The target was a phosphoesterase from Coriobacteriales.

Target sequence: MQIQEGHAKRIDIVSDTHGHLSAELLEQIAGADLIVHAGDLTSEMDYEHLCCIAPVRAVLGNNDYYRDYGPDVARLCEFDYEGLRFAVAHYQEDLPVTGVDVAVCGHTHRSKIERSCGRLLINPGSATLPRGTRTPSIARLYVGDGAVMSAEIIPLK

Starting minibinder sequence: NRNRFVLFPLDVDGEISQLAVNESLIESIRPDPDDPEHYIVHYKDGTEERVYRTADVLDWVRRQ

In silico complex, binder last:
Amino acid sequence: MQIQEGHAKRIDIVSDTHGHLSAELLEQIAGADLIVHAGDLTSEMDYEHLCCIAPVRAVLGNNDYYRDYGPDVARLCEFDYEGLRFAVAHYQEDLPVTGVDVAVCGHTHRSKIERSCGRLLINPGSATLPRGTRTPSIARLYVGDGAVMSAEIIPLK
Amino acid sequence: NRNRFVLFPLDVDGEISQLAVNESLIESIRPDPDDPEHYIVHYKDGTEERVYRTADVLDWVRRQ
Repeated sequence: MQIQEGHAKRIDIVSDTHGHLSAELLEQIAGADLIVHAGDLTSEMDYEHLCCIAPVRAVLGNNDYYRDYGPDVARLCEFDYEGLRFAVAHYQEDLPVTGVDVAVCGHTHRSKIERSCGRLLINPGSATLPRGTRTPSIARLYVGDGAVMSAEIIPLK
Repeated sequence: NRNRFVLFPLDVDGEISQLAVNESLIESIRPDPDDPEHYIVHYKDGTEERVYRTADVLDWVRRQ
């Protein structure tokens, strides 16, 4: 299946980078229309770097509590994009269960996509520090016309 | 519902990866005639994917 770029917006979902934006990650997220970061950035410089690539929606992880990413980065981020309602939080239990089309979390360093309470629930895994023998990963979403077209976990090299 | 999905688990080098596809993009899912453990997903854009026979795939077929 191929998504036509001129009709869909690409959202790259990243989490738990822990102060390291690898060359593979940066190559993969180049050209995103929106970047979502589900927390544990642990680097203001990395946050600024992501903002140079695309618009960013980010949240604080448990290792970010003393970091300053400006007034728009809190523990929960809710926004509308392309006719869809998004919610992002580092911990899955902090995500709303109603009134949301796409819910994003991190923390566990374990990727997943599931349907939950009428929403699509995504954990992209850790882009740098996967747990166990799993490779680093991101998630990628294509959206348009008020619908999610696809969501995929993309392993990084 | 504009946000109804079929989930396709992918095997990438011995690890489970995941793909969710909006049902509105799917034209048909039919058995692979050469392998009963697989189905062929035919997308509305004319492309195809070969997927495992999972509960999610079977649920979609049953609902048609």

All structures and effects of sequence changes described here were computed predictions, not measurements.

The first mutant combined the binder changes Asn3→Gly, Phe5→Ile and Leu25→Lys. Asn3, in a loop, had hydrogen-bonded to the backbone of target Val148. Phe5, on the first strand, had made a backbone hydrogen bond to target Arg115 and rested against Leu120 and Val148, while loop residue Leu25 had covered target Met1 and Met149. The calculation strongly disfavored the combination. No reliable bound arrangement emerged, perhaps because two hydrophobic contacts were disturbed at once, and the starting design remained the template.

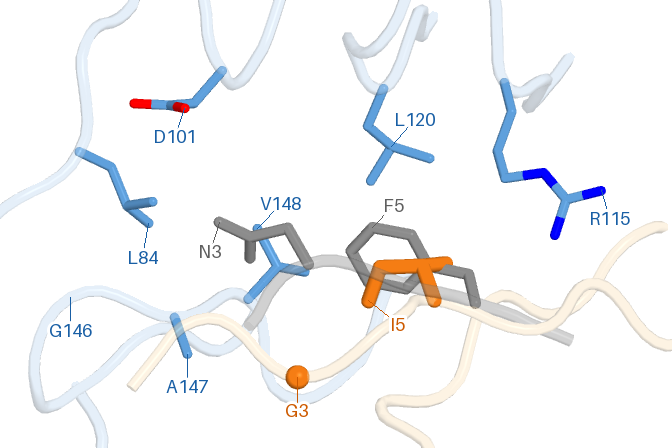
Binder Phe5→Ile and Asn3→Gly near target Arg115, Leu120 and Val148, with old side chains in gray, new ones in orange and target residues in blue. Each close-up shows one of several predicted models, with close polar atoms joined by dashes; the text goes by what most predictions agree on, which may be fewer bonds.

The next mutant carried Arg2→His, Glu15→Asp and Ala20→Leu. Loop residue Arg2 had lain against target Gly146. On the binder's second strand, Glu15 had grazed target Thr133, Arg134 and Thr135, and Ala20 had shared a backbone hydrogen bond with target Ala151. These changes were predicted to impair binding severely. The binder could not be placed with confidence; leucine may have crowded the paired strands, but its effect was not isolated.

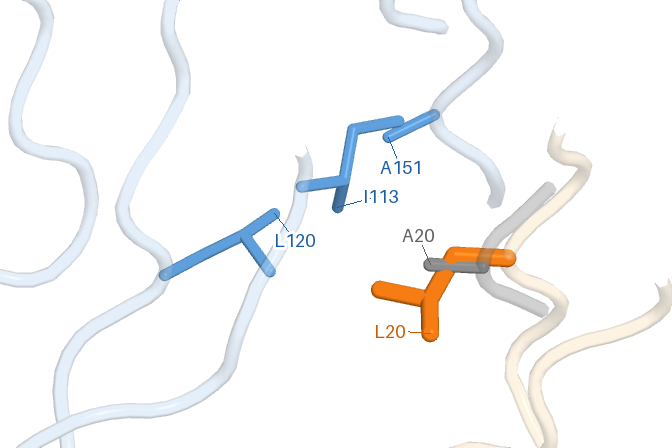
Binder Ala20→Leu beside target Ile113, Leu120 and Ala151.

Asn22→Phe was tried alone. This second-strand asparagine had hydrogen-bonded to the backbones of target Val148 and Met149, and also leaned on Met149. The mutant came out far behind, with no dependable model of the complex. A phenyl ring is bulky and lacks asparagine's hydrogen-bonding amide, so it probably fitted poorly so close to the target's backbone.

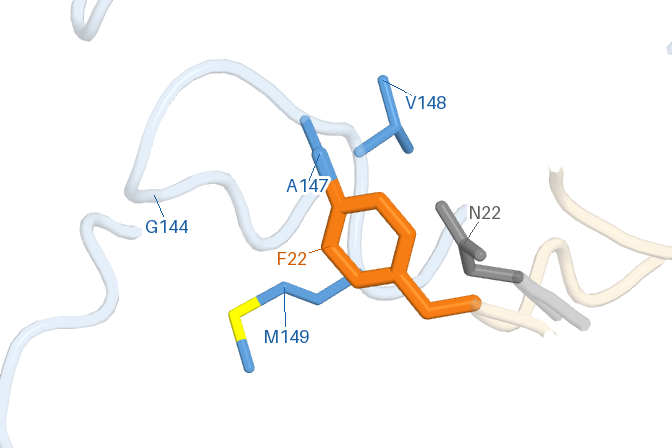
Binder Asn22→Phe near target Ala147, Val148 and Met149.

Glu15→Val and Ser17→Thr altered the other end of that strand, where Glu15 had skimmed the target's Thr133–Thr135 stretch and Ser17 had hydrogen-bonded to the backbone of target Ile153. The pair was predicted to improve binding and entered the template. Val15 now packed against target Pro155, while Thr17 kept the bond to Ile153. The added nonpolar contact may have helped, as may the preference of both β-branched residues for strands.

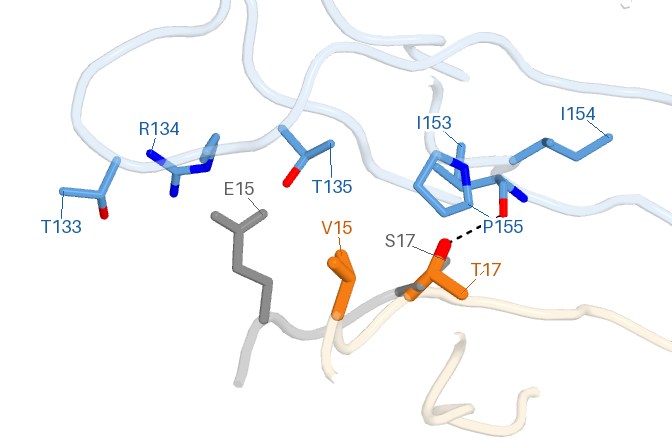
Binder Ser17→Thr and Glu15→Val with target Thr135, Ile153 and Pro155.

On this template, Asn22→Phe was combined with Leu25→Ile. Asn22 had bonded to target Val148 and Met149, and Leu25 had touched target Met1 and Met149. The prediction put the mutant far behind and gave no trustworthy placement. Phe22 alone had done the same to the starting design, so little could be learned about Ile25.

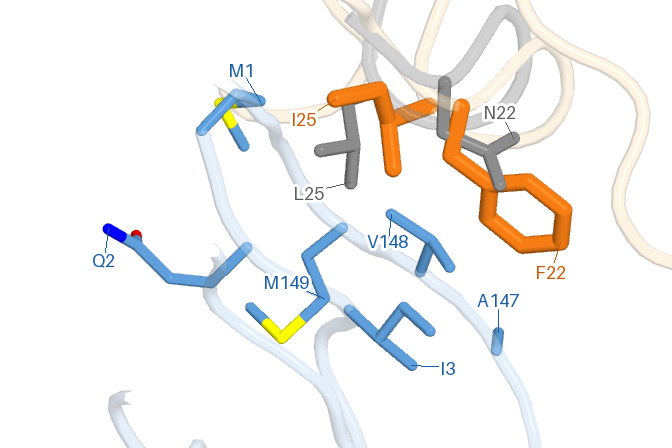
Binder Asn22→Phe and Leu25→Ile near target Met1, Val148 and Met149.

Arg2→Glu, Asn22→Gly and Leu25→Lys followed. In the template, Arg2 had touched target Gly146 and bonded to its backbone, Asn22 had held target Val148 and Met149, and Leu25 had lain against target Met1 and Met149. This set was heavily disfavored by the calculation, which did not settle on a complex. Glycine could have loosened the strand, and lysine would have brought a charge to two nonpolar methionines, though the charge reversal at position 2 could also have contributed.

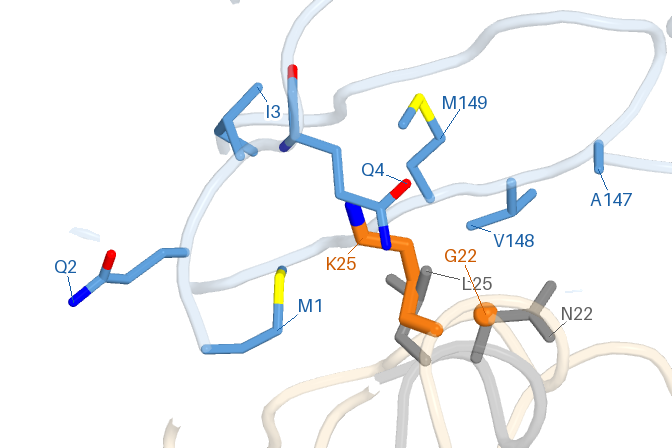
Binder Leu25→Lys and Asn22→Gly with target Met1, Val148 and Met149.

Leu19→Ile changed a second-strand residue that had rested on target Glu152. The mutant came out ahead and became the template. Ile19 kept that contact, and binder Leu7 gained one with target Ile113. Since leucine and isoleucine differ only in branching, a small adjustment in how the strands sat was a plausible cause.

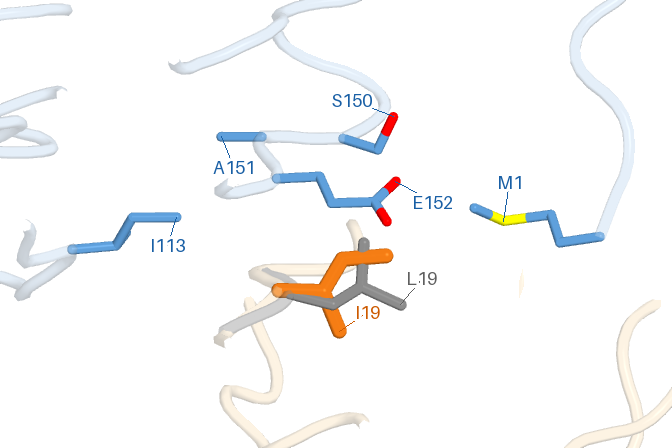
Binder Leu19→Ile near target Ile113, Ala151 and Glu152.

Phe5→Val shortened the side chain that had reached target Leu120 and Val148, at a position whose backbone bonded to target Arg115. Binding was predicted to be greatly impaired. Val5 retained the backbone bond and touched Arg115, but no longer reached the two hydrophobic residues; binder Thr17 also lost its packing against target Ile153. The large ring apparently covered a patch that valine was too short to fill.

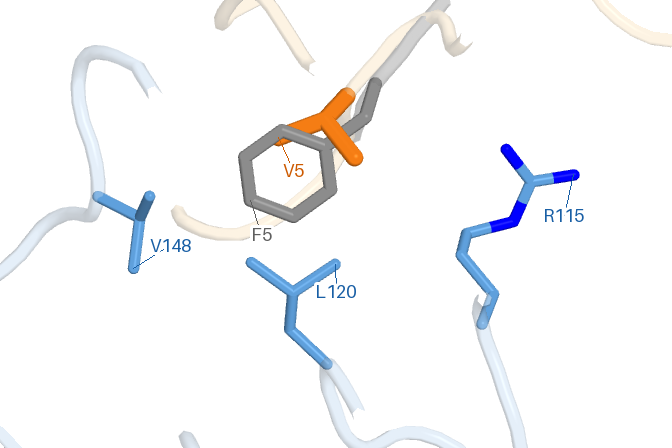
Binder Phe5→Val with target Arg115, Leu120 and Val148.

Pro9→Ile, Leu10→Ile and Ile19→Met were made together. On the first strand, Pro9 had made no consistent target contact and Leu10 had only brushed target Glu152, against which Ile19 had packed. The calculation favored this mutant, and all three changes were carried forward. Contacts at these positions stayed much the same. Elsewhere, binder Gln18 shifted its packing from target Ile113 to Lys112, and binder Leu7 and Thr17 stopped packing against target Ile113 and Ile153, respectively. The contacts did not explain the gain, although replacing proline may have regularized the strand.

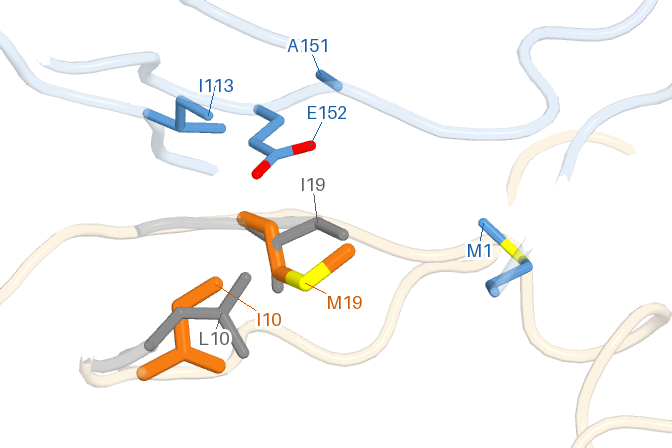
Binder Ile19→Met and Leu10→Ile near target Ile113, Ala151 and Glu152.

Another mutant introduced Leu7→Trp, Ala20→Trp and Asn22→Val. Leu7, on the first strand, had lain against target Arg115, while Ala20 and Asn22 had bonded to the target strand spanning Val148 to Ala151. It fell far behind in the prediction, and no convincing complex formed. Two tryptophans may have been too bulky, and valine lacked asparagine's amide, but these effects could not be separated.

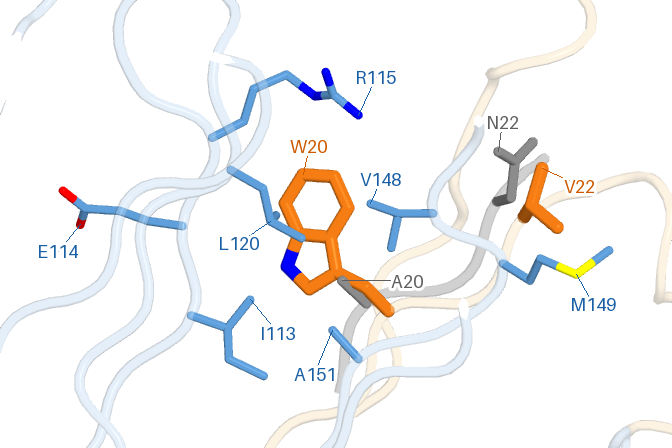
Binder Ala20→Trp and Asn22→Val with target Ile113, Val148, Met149 and Ala151.

Leu7→Glu placed an acid where leucine had packed against target Arg115. The change was predicted to impair binding. Glu7 only grazed target Ile113 and Arg115, forming no salt bridge. Binder Asn3 lost its bond to target Val148, and gains elsewhere, including a salt bridge from binder Asp13 to target Lys157, did not compensate. Leucine had probably used the nonpolar stem of the arginine, a contact that an opposite charge need not replace.

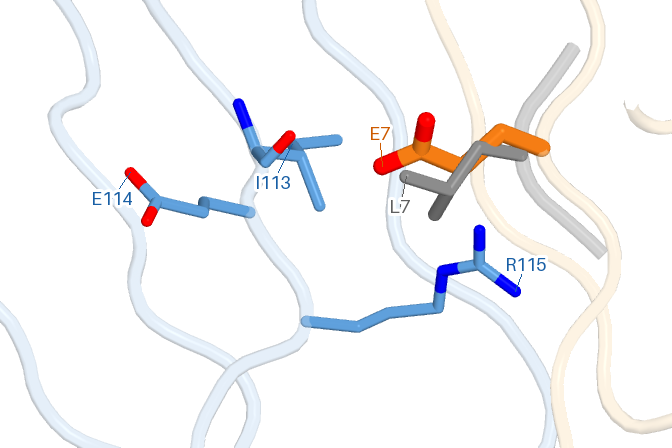
Binder Leu7→Glu beside target Ile113, Glu114 and Arg115.

Ala20→Gln lengthened the residue whose backbone had paired with target Ala151. The calculation disfavored it by a wide margin. Gln20 kept the pairing and added both packing and a hydrogen bond with target Ile113. However, binder Asn3, Leu7 and Gln18 lost their contacts with target Val148, Arg115 and Lys112, respectively. Making room for the longer side chain seemed to cost more across the interface than it gained locally.

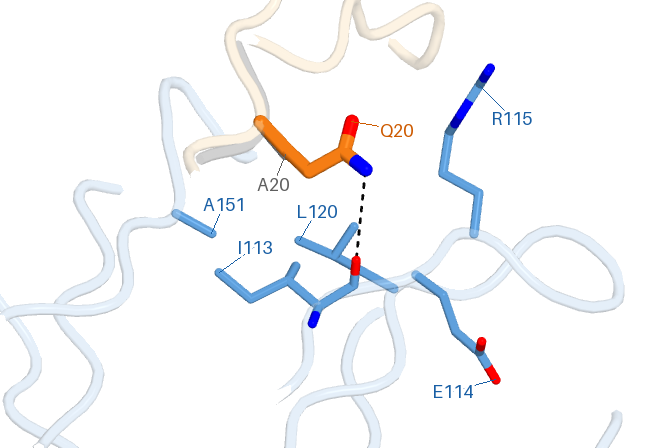
Binder Ala20→Gln among target Ile113, Arg115, Leu120 and Ala151.

Arg2→Lys, Ala20→Val and Tyr43→Phe came next. Arg2 had bonded to the backbone of target Asp145 and touched Gly146, Ala20 had paired with target Ala151, and Tyr43, on the fourth strand, had rested on target Met1. This mutant came out behind. Lys2 lay against target Ala147, Val20 kept its pairing and touched target Ile113, and Phe43 had no lasting contact. As with Gln20, binder Asn3 and Leu7 lost their contacts, again suggesting crowding at position 20, though the other changes may have shared the cost.

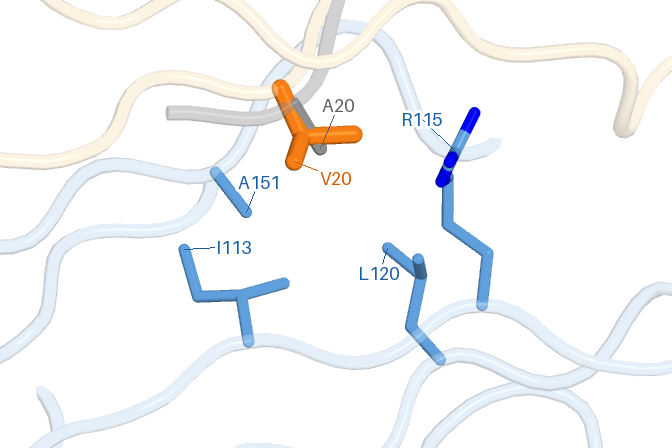
Binder Ala20→Val near target Ile113, Leu120 and Ala151.

Met19→Phe was paired with Glu49→Ile. Met19 had packed against target Glu152, and Glu49, on the fifth strand, had scarcely reached target Met1. Together they were predicted to impair binding sharply. Phe19 still touched Glu152, Ile49 made no stable target contact, and binder Asn3 gained a bond to the backbone of target Gly146. These contacts left the result unexplained; a rigid ring at position 19 or a disturbed binder fold were both possible causes.

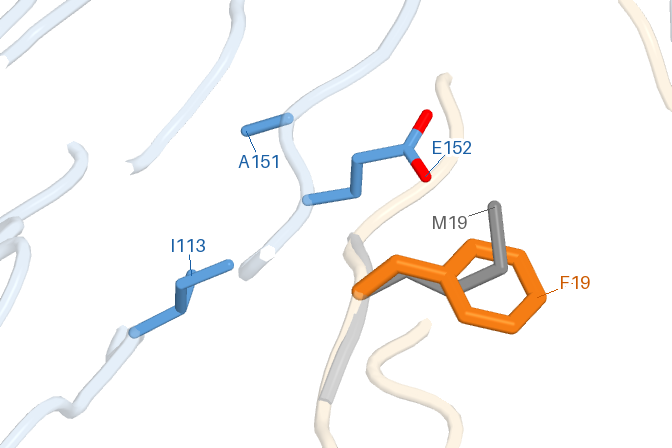
Binder Met19→Phe with target Ile113, Ala151 and Glu152.

Thr17→Trp and Asp56→Trp replaced two polar residues. Thr17 had bonded to the backbone of target Ile153 and touched Pro155, while Asp56, in the binder's helix, had formed a salt bridge with target Arg115. The pair was strongly disfavored by the calculation. Trp17 packed against target Ile154 and Pro155 without the hydrogen bond, and Trp56 found no steady partner. Binder Phe5 and Leu7 also lost their links to Arg115, as did binder Gln18 to target Lys112. Added nonpolar surface was apparently a poor exchange for specific polar interactions.

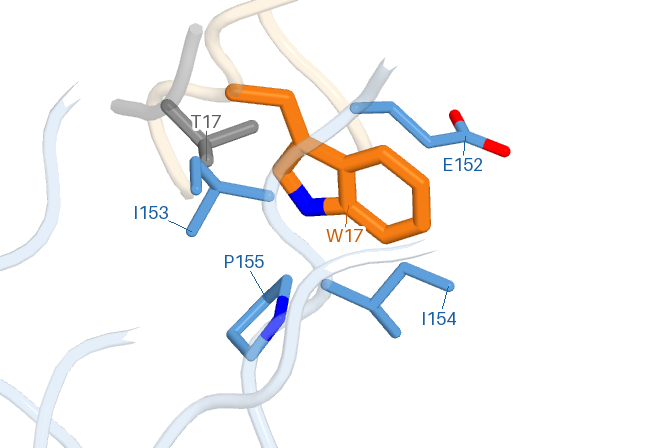
Binder Thr17→Trp beside target Ile153, Ile154 and Pro155.

Ala20→Tyr was tried with Thr47→His. Ala20 had paired with target Ala151, whereas Thr47, on the fifth strand, had only glancing contact with target Met1 and Gln2. The mutant came out far behind, and its position on the target was uncertain. Tyrosine was the likelier cause, since every other mutant that enlarged position 20 had also been disfavored.

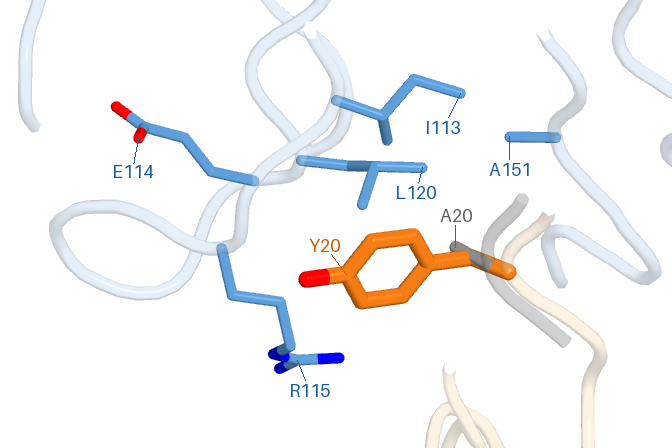
Binder Ala20→Tyr among target Ile113, Arg115, Leu120 and Ala151.

The best design overall was the template carrying Pro9→Ile, Leu10→Ile, Glu15→Val, Ser17→Thr and Leu19→Met, the last reached by way of isoleucine. It came out far ahead of the starting design in the prediction, with a confidently modelled interface.

Final minibinder sequence: NRNRFVLFIIDVDGVITQMAVNESLIESIRPDPDDPEHYIVHYKDGTEERVYRTADVLDWVRRQ

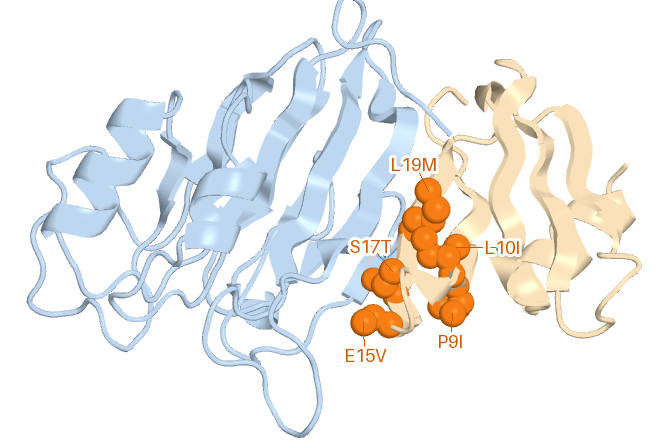
The whole final complex, with the target in pale blue, the binder in pale orange and side chains that differ from the start as orange spheres.

Overall, the predictions favored a binder whose second strand paired with the backbone of target Met149, Ala151 and Ile153, through binder Asn22, Ala20 and Gln18. Along that strand they preferred a small alanine at position 20, asparagine at 22, and nonpolar valine at 15 together with hydrogen-bonding threonine at 17. Position 19 accepted isoleucine or methionine, the latter tested only alongside isoleucines at 9 and 10.

Around that strand, the favored designs kept the aromatic Phe5 against target Leu120 and Val148, nonpolar Leu7 and acidic Asp56 against target Arg115, and Leu25 and Tyr43 against target Met1. Single changes argued for avoiding a longer side chain at binder position 20, a bulky ring at 22, a short side chain at 5 and an acid at 7. Lysine at 25, phenylalanine at 19 and tryptophan at 7, 17 or 56 were also disfavored by the calculation, but were tested only in combinations, so the case against each was less certain.